# Nanobody mutations against a ribose-phosphate pyrophosphokinase

The target is ribose-phosphate pyrophosphokinase from *Geminicoccus*.

Target sequence: MKRDWPEPRPERTVIDPERLERILVQAAREGRPVSYRQVLDMFGQRLGSGTVGHLCRVLGVVDRARAEHGLPELACLVVRASDGQPGAGYFAAGDPQDPDARAALVARRQEQAFAWAGSL

Starting nanobody, numbered sequentially: EVQLVESGGGVVQPGGSLRLSCAASGFIIQFFDMYWYRQAAGIERELIASISWGGKTKYVDSVKGRFTISRDNSENTMYLQMNSLRAEDTGLYYCAAREGIFSDPDPEYWGQGTLVTVSS

Structure prediction before any mutation:
């Protein structure tokens, strides 16, 4: 009967690279990917092509900095809730096009992030 | 296309047990908050148990200690173990789901329900 409904919507904020990295490091420590909608919601933003595009650009900023220090990427942890795969724009020209090969690539990259986060 | 399909309902004597299943397709339950509702004749549907995408469970007082919500991410299926059943537990049991976010929306998806009858 009486219930605590979900918490109030987070205030809309810019997608700060440092905060985005902290969110994804925590997801990696938990061994769990997160959805595009979940990440955007943490910044009070709605799922849409524009907001996904912006999120992907900030992920690029985070992962370029991580690569300079030999750290695994975190963008592979952000996936669609429907099938657990990143959007098509995640894959580079040299990556496989076959869906099973793509899923295997993503899983390997996620495992690298999880293993790194477990050593912290 | 999203589907939630409940099963496991039936006729049971007071004090008996049943296990309900909710098989999900079209989304990965790992990213979702999931719920059991029940509806007795002439009464509005009531939330009785929930499991958050992070795994936190909640129960209404009338079922606490008797019912256990759980899920198996590898089977994409949620369960409700119902023990020590009483006549007042009779009703139509629905599973429901919504993507696990901080904002406050109602469940997005509903099953069609499974009937539980507790009678002597």
């Amino acid at each position: 009967m009486k219930r605590d409904w979900p918490e109030p919507r987070p205030e809309r904020t810019v997608i700060d690279p440092e905060r985005l990295e902290r969110i994804l490091v925590q997801a990696a420590r938990e061994g769990r990917p997160v959805s595009y909608r979940q990440v955007l919601d943490m910044f009070g933003q709605r799922l849409g092509s524009g907001t996904v595009g912006h999120l992907c650009r900030v992920l690029g900023v985070v992962d370029r900095a991580r690569a300079e220090h030999g750290l695994p990427e975190l963008a592979c942890l952000v996936v669609r809730a429907s099938d657990g795969q990143p959007g098509a724009g995640y894959f580079a020209a040299g990556d496989p096009q076959d869906p099973d090969a793509r899923a295997a690539l993503v899983a390997r990259r996620q495992e690298q992030a999880f293993a790194w986060a477990g050593s912290l | 296309e999203v589907q939630l399909v409940e099963s496991g309902g039936g006729v049971v004597q007071p004090g008996g047990s049943l296990r309900l299943s909710c098989a999900a397709s079209g989304f990965i339950i790992q990213f979702f908050d999931m719920y059991w509702y029940r509806q007795a004749a002439g009464i509005e549907r009531e939330l009785i148990a929930s499991i958050s995408w992070g795994g936190k469970t909640k129960y209404v007082d009338s079922v606490k200690g008797r019912f256990t919500i759980s899920r198996d991410n590898s089977e994409n299926t949620m369960y409700l173990q119902m023990n020590s059943l009483r006549a007042e537990d009779t009703g139509l049991y629905y599973c429901a789901a919504r993507e696990g976010i901080f904002s406050d929306p109602d469940p997005e998806y509903w099953g069609q329900g499974t009937l539980v009858t507790v009678s002597s």

All structures and binding effects here are computed predictions, not measurements.

## I28→L

Binder I28, in CDR1, lies against target D83 and shares a backbone hydrogen bond with target A81. I28→L is predicted to be advantageous and enters the working design. Leucine keeps both contacts, while binder F31 gains one with target S35, suggesting that the different branching seats CDR1 better.

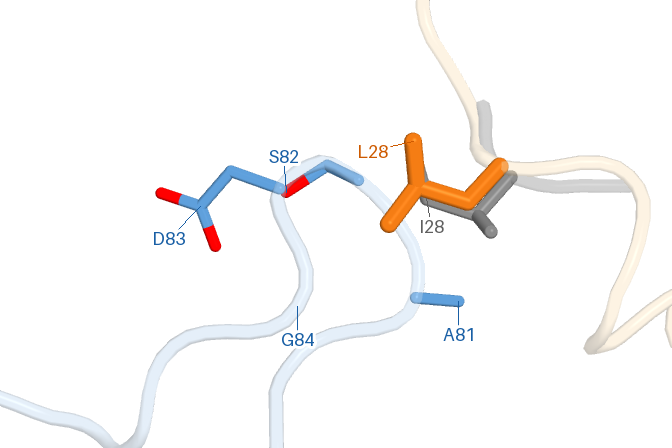
I28→L near target A81 and D83, with the old side chain gray, the new one orange and target residues blue. Each close-up shows one of several predicted models, with close polar atoms joined by dashes; the description keeps to bonds found in a majority of the models.

## L28→N and I101→L

This variant changes L28, beside target D83, and I101, which contacts target R3, R37, Q38 and D41 from CDR3. Computed binding goes down sharply. No reliable pose emerges, and either mutation could be responsible.

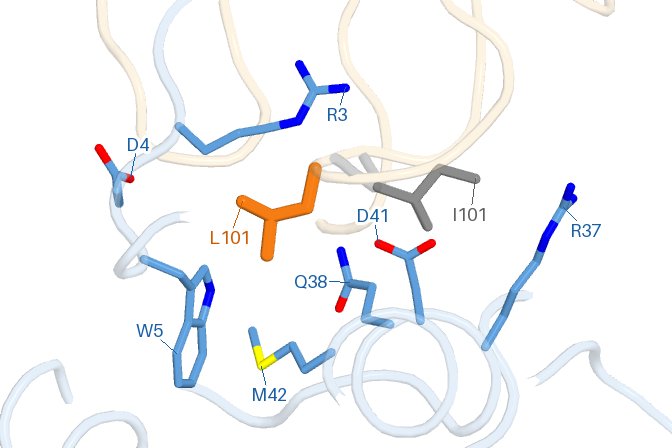
I101→L, superimposed on the earlier pose, near target R37, Q38 and D41.

## G55→I and S103→G

Binder G55 grazes target D4, and binder S103 hydrogen-bonds to target D41. The pair is predicted to be harmful. Neither new residue holds a steady contact, and binder I101 and F102 lose target R3. Removing the serine hydroxyl may loosen CDR3, although its effect is not isolated.

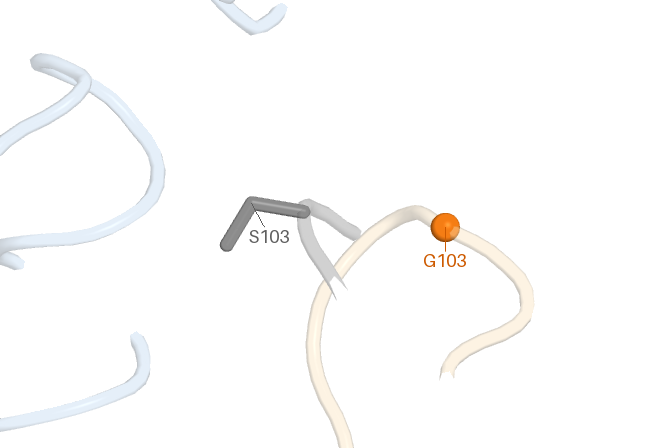
S103→G, with the old binder superimposed on the new pose.

## L28→P and I101→L

Proline replaces L28, whose backbone bonds to target A81, and leucine again replaces I101 beside target R37. The result is a large predicted loss, with no dependable pose. Proline lacks an amide hydrogen and restricts the backbone, which could disrupt the pairing with A81.

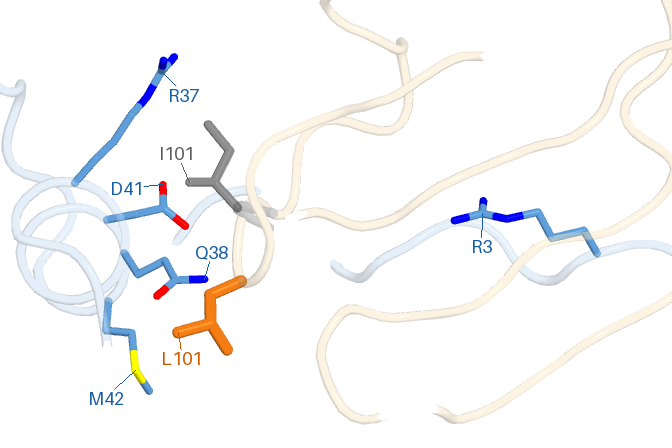
I101→L near target R37, Q38 and D41.

## R98→A

Binder R98 sits close to the like charge of target R37. Alanine here is predicted to be damaging. The binder shifts and gains contacts with target W5, but its E99 loses a salt bridge to R37. Despite the apparent repulsion, R98 may support the shape of CDR3.

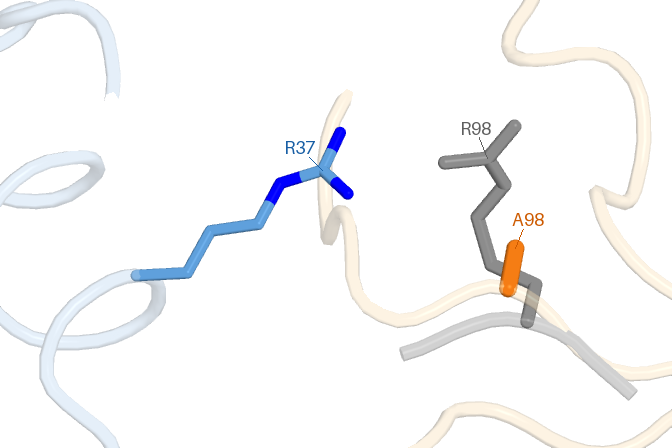
R98→A beside target R37.

## I101→L and E108→D

Both original residues meet target R37, I101 by packing and E108 through a salt bridge. Computed binding goes down. D108 keeps the bridge, but in a shifted pose L101 rests on target Q38 and M42 and leaves R37. This milder loss suggests that the position 28 mutations contribute to the earlier, larger ones.

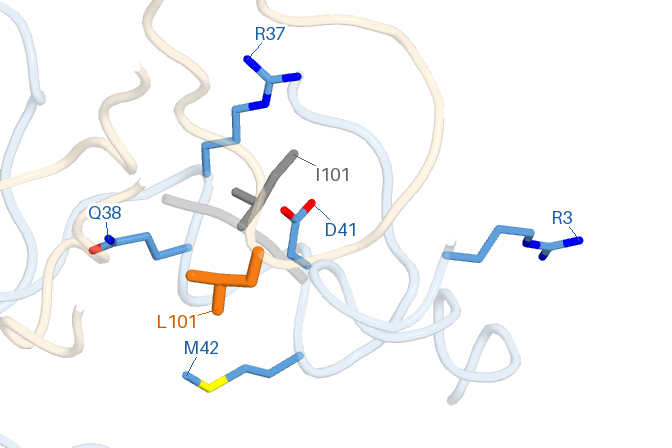
I101→L among target R37, Q38, D41 and M42.

## Y35→I, K58→Q and E99→L

Binder Y35 and, marginally, K58 touch target M1, while binder E99 bonds to target S35 and R37. The combination is predicted to be very harmful and cannot be placed reliably. Leucine can make neither of glutamate's polar bonds, a plausible but unisolated cause.

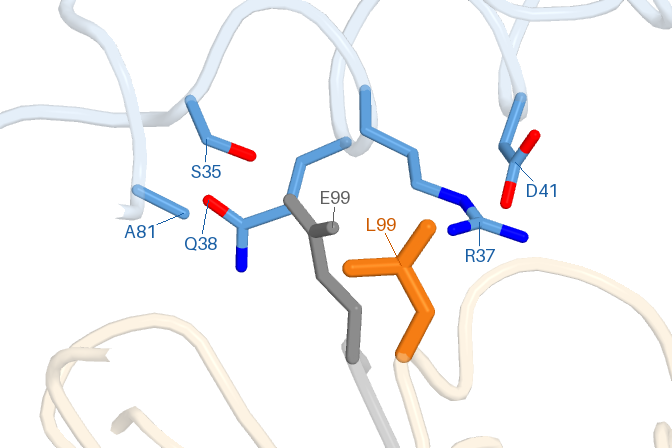
E99→L near target S35 and R37.

## F102→T and P105→G

Binder F102 lies against target R3, E7 and P8, with its backbone bonded to target D41. Binder P105 only brushes R3. This variant gives a predicted gain and becomes the working design.

T102 keeps the backbone bond and adds a side-chain hydrogen bond to D41, while binder S52 and W53 gain bonds to target D4. A hydroxyl suits the D41 carboxylate, though glycine's flexibility may also contribute.

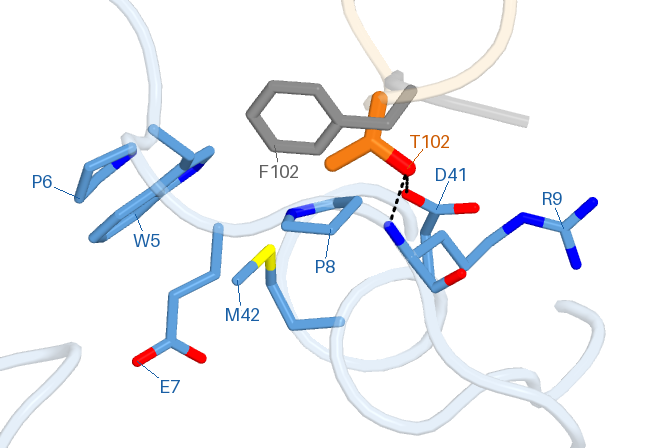
F102→T near target P8, R9 and D41.

## L28→W, W53→F and G54→N

Binder L28 contacts target A81 and D83. In CDR2, W53 and the G54 backbone hydrogen-bond to target D4, and W53 also covers target W5, R32 and Q38. Computed binding drops steeply.

W28 retains its predecessor's contacts, but the pose shifts, F53 makes only glancing contact and the D4 bonds disappear. The damage therefore probably lies in CDR2, where phenylalanine lacks the indole's reach and hydrogen-bond donor.

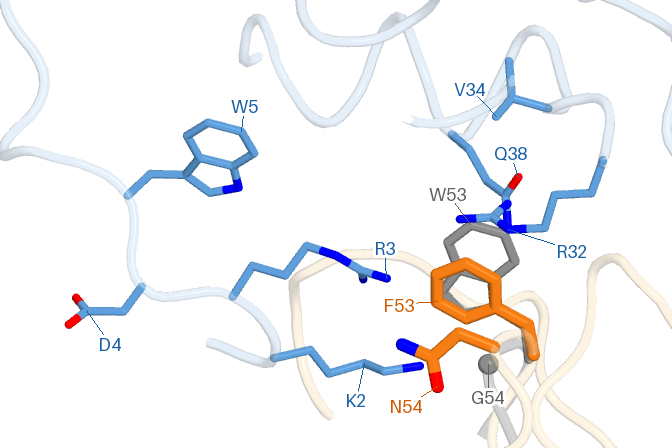
W53→F and G54→N near target D4, W5 and R32.

## I101→P and T102→F

Both original residues engage target D41, I101 by packing and T102 by hydrogen bonding. The mutations are predicted to be strongly damaging. F102 spreads along target E7 to P10, but the binder moves and loses hydrogen bonds to target D41 and D4. Broader packing apparently cannot compensate, and proline may distort the loop.

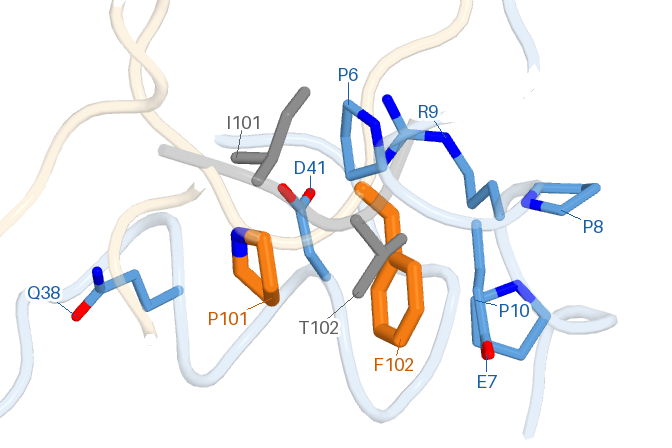
I101→P and T102→F near target P8, R9, Q38 and D41.

## F31→W and I101→G

Binder F31 nestles among target P33, V34, S35, V79 and A81, while binder I101 rests on target D41. A large predicted loss follows, without a credible pose. Tryptophan may be too bulky for this mostly nonpolar patch, and glycine removes a packing side chain.

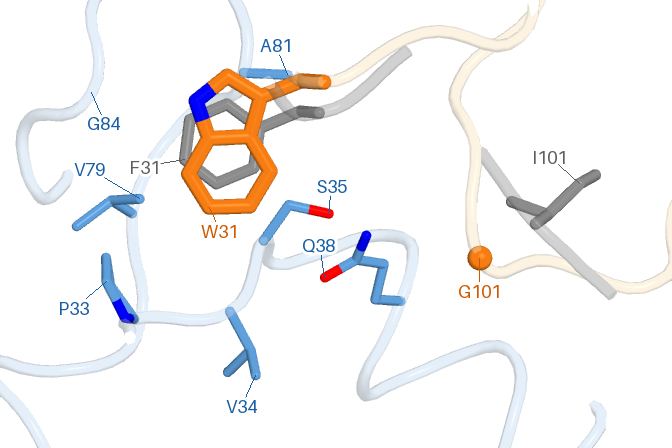
F31→W and I101→G, with target P33, V34, V79 and A81.

## L28→G and G54→Y

Binder L28 leans on target D83, and the backbone of binder G54 bonds to target D4. This pair is predicted to be highly harmful. Glycine may slacken CDR1, or tyrosine may fit poorly near D4, but there is no trustworthy pose to distinguish these explanations.

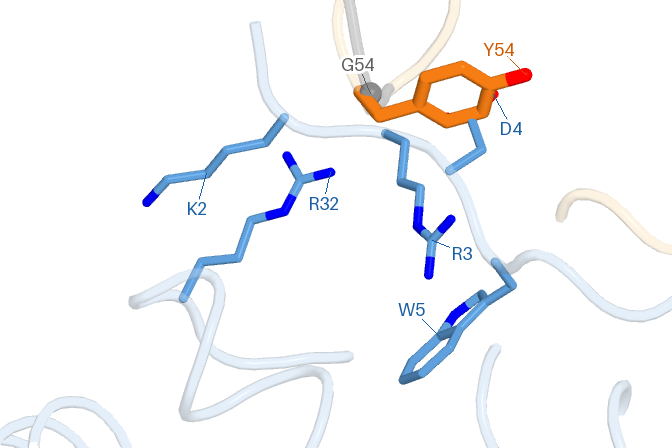
G54→Y, superimposed on the earlier pose, near target D4 and R32.

## F31→L, W53→N and G55→N

Binder F31 occupies the patch around target V34, W53 spans target D4, W5, R32 and Q38, and G55 skims D4. Computed binding falls substantially. In a shifted pose, L31 keeps most of the patch, whereas N53 reaches only R32. Losing the broad indole is a likely contributor.

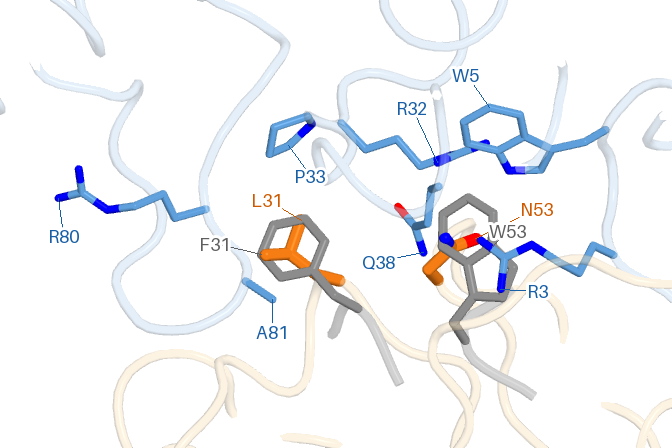
F31→L and W53→N near target W5, R32, P33 and Q38.

## F31→L and G54→W

Leucine again replaces F31 at the nonpolar patch, and tryptophan replaces G54, a backbone partner of target D4. The predicted loss is large. The binder shifts, L31 loses target S35 and V79, W54 hardly reaches target R32, and CDR2 releases D4. Both an underfilled patch and a rigid ring at 54 could matter.

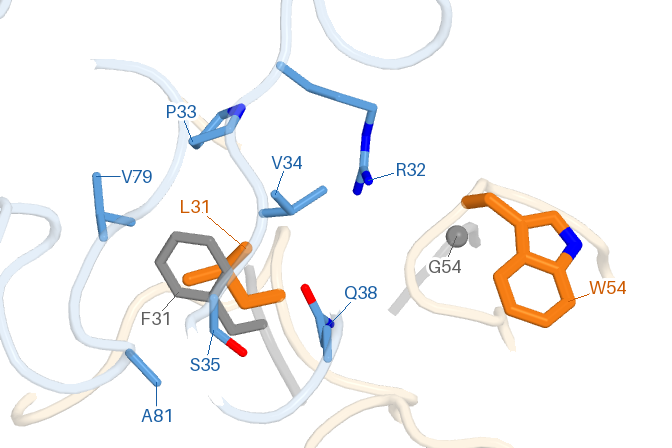
F31→L and G54→W near target R32, V34 and V79.

## K56→S and E99→R

Binder K56 lightly touches target M1 and D4, while binder E99 pairs with target S35 and R37. The variant is predicted to be severely damaging and has no well-defined pose. Charge reversal probably turns attraction to R37 into repulsion, although K56→S is not tested alone.

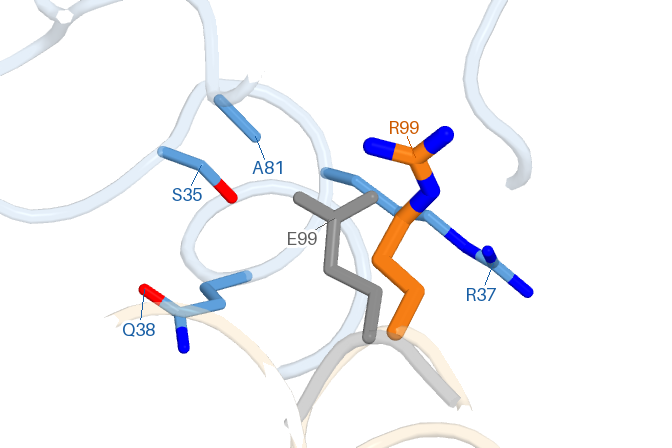
E99→R, superimposed on the earlier pose, near target S35 and R37.

## F27→L, G54→K and G100→S

Binder F27 grazes target A81 and S82, and the backbones of G54 and G100 bond to target D4 and Q38, respectively. Computed binding goes up, and all three mutations join the working design.

K54 forms a salt bridge with target E30, bonds to the D4 backbone and lies along target R32. S100 keeps the Q38 bond and adds a backbone bond to target W5. L27 remains peripheral, and binder W53 loses its hydrogen bond to D4. Unlike asparagine, tyrosine or tryptophan, lysine offers a positive charge on a flexible chain, which may explain part of the shared gain.

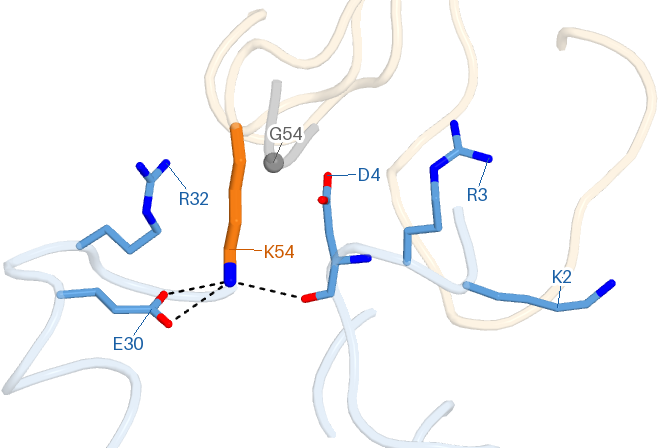
G54→K near target D4, E30 and R32.

## The final design and what the target favors

The best design carries F27→L, I28→L, G54→K, G100→S, F102→T and P105→G, a large predicted gain over the start.

Final sequence: EVQLVESGGGVVQPGGSLRLSCAASGLLIQFFDMYWYRQAAGIERELIASISWKGKTKYVDSVKGRFTISRDNSENTMYLQMNSLRAEDTGLYYCAARESITSDGDPEYWGQGTLVTVSS

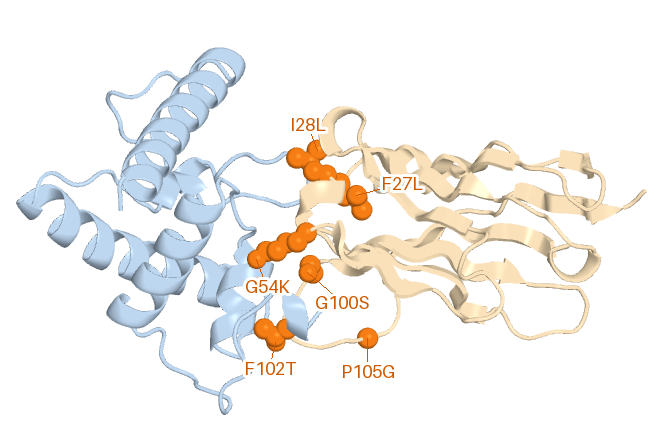
The final complex, with the target pale blue, the binder pale orange and side chains that differ from the start as orange spheres.

In CDR1, the predictions favor leucine at 28 against target A81 and D83, and phenylalanine at 31 on the nonpolar patch around target V34 and V79. In CDR2, they favor serine at 52 bonding to target D4, a broad tryptophan at 53, and lysine at 54 reaching target E30. In CDR3, they favor glutamates at 99 and 108 for target R37, a small residue at 100, and isoleucine at 101 with threonine at 102 against target D41.

The predictions argue against trimming binder R98 to alanine merely to relieve a like charge. They also disfavor variants that remove the acid at 99, resize the rings at 31 or 53, place an aromatic at 54, replace I101, or put glycine, proline or asparagine at 28. Only I28→L and R98→A are tested alone, so the other preferences are inferred from combined mutations and modelled contacts.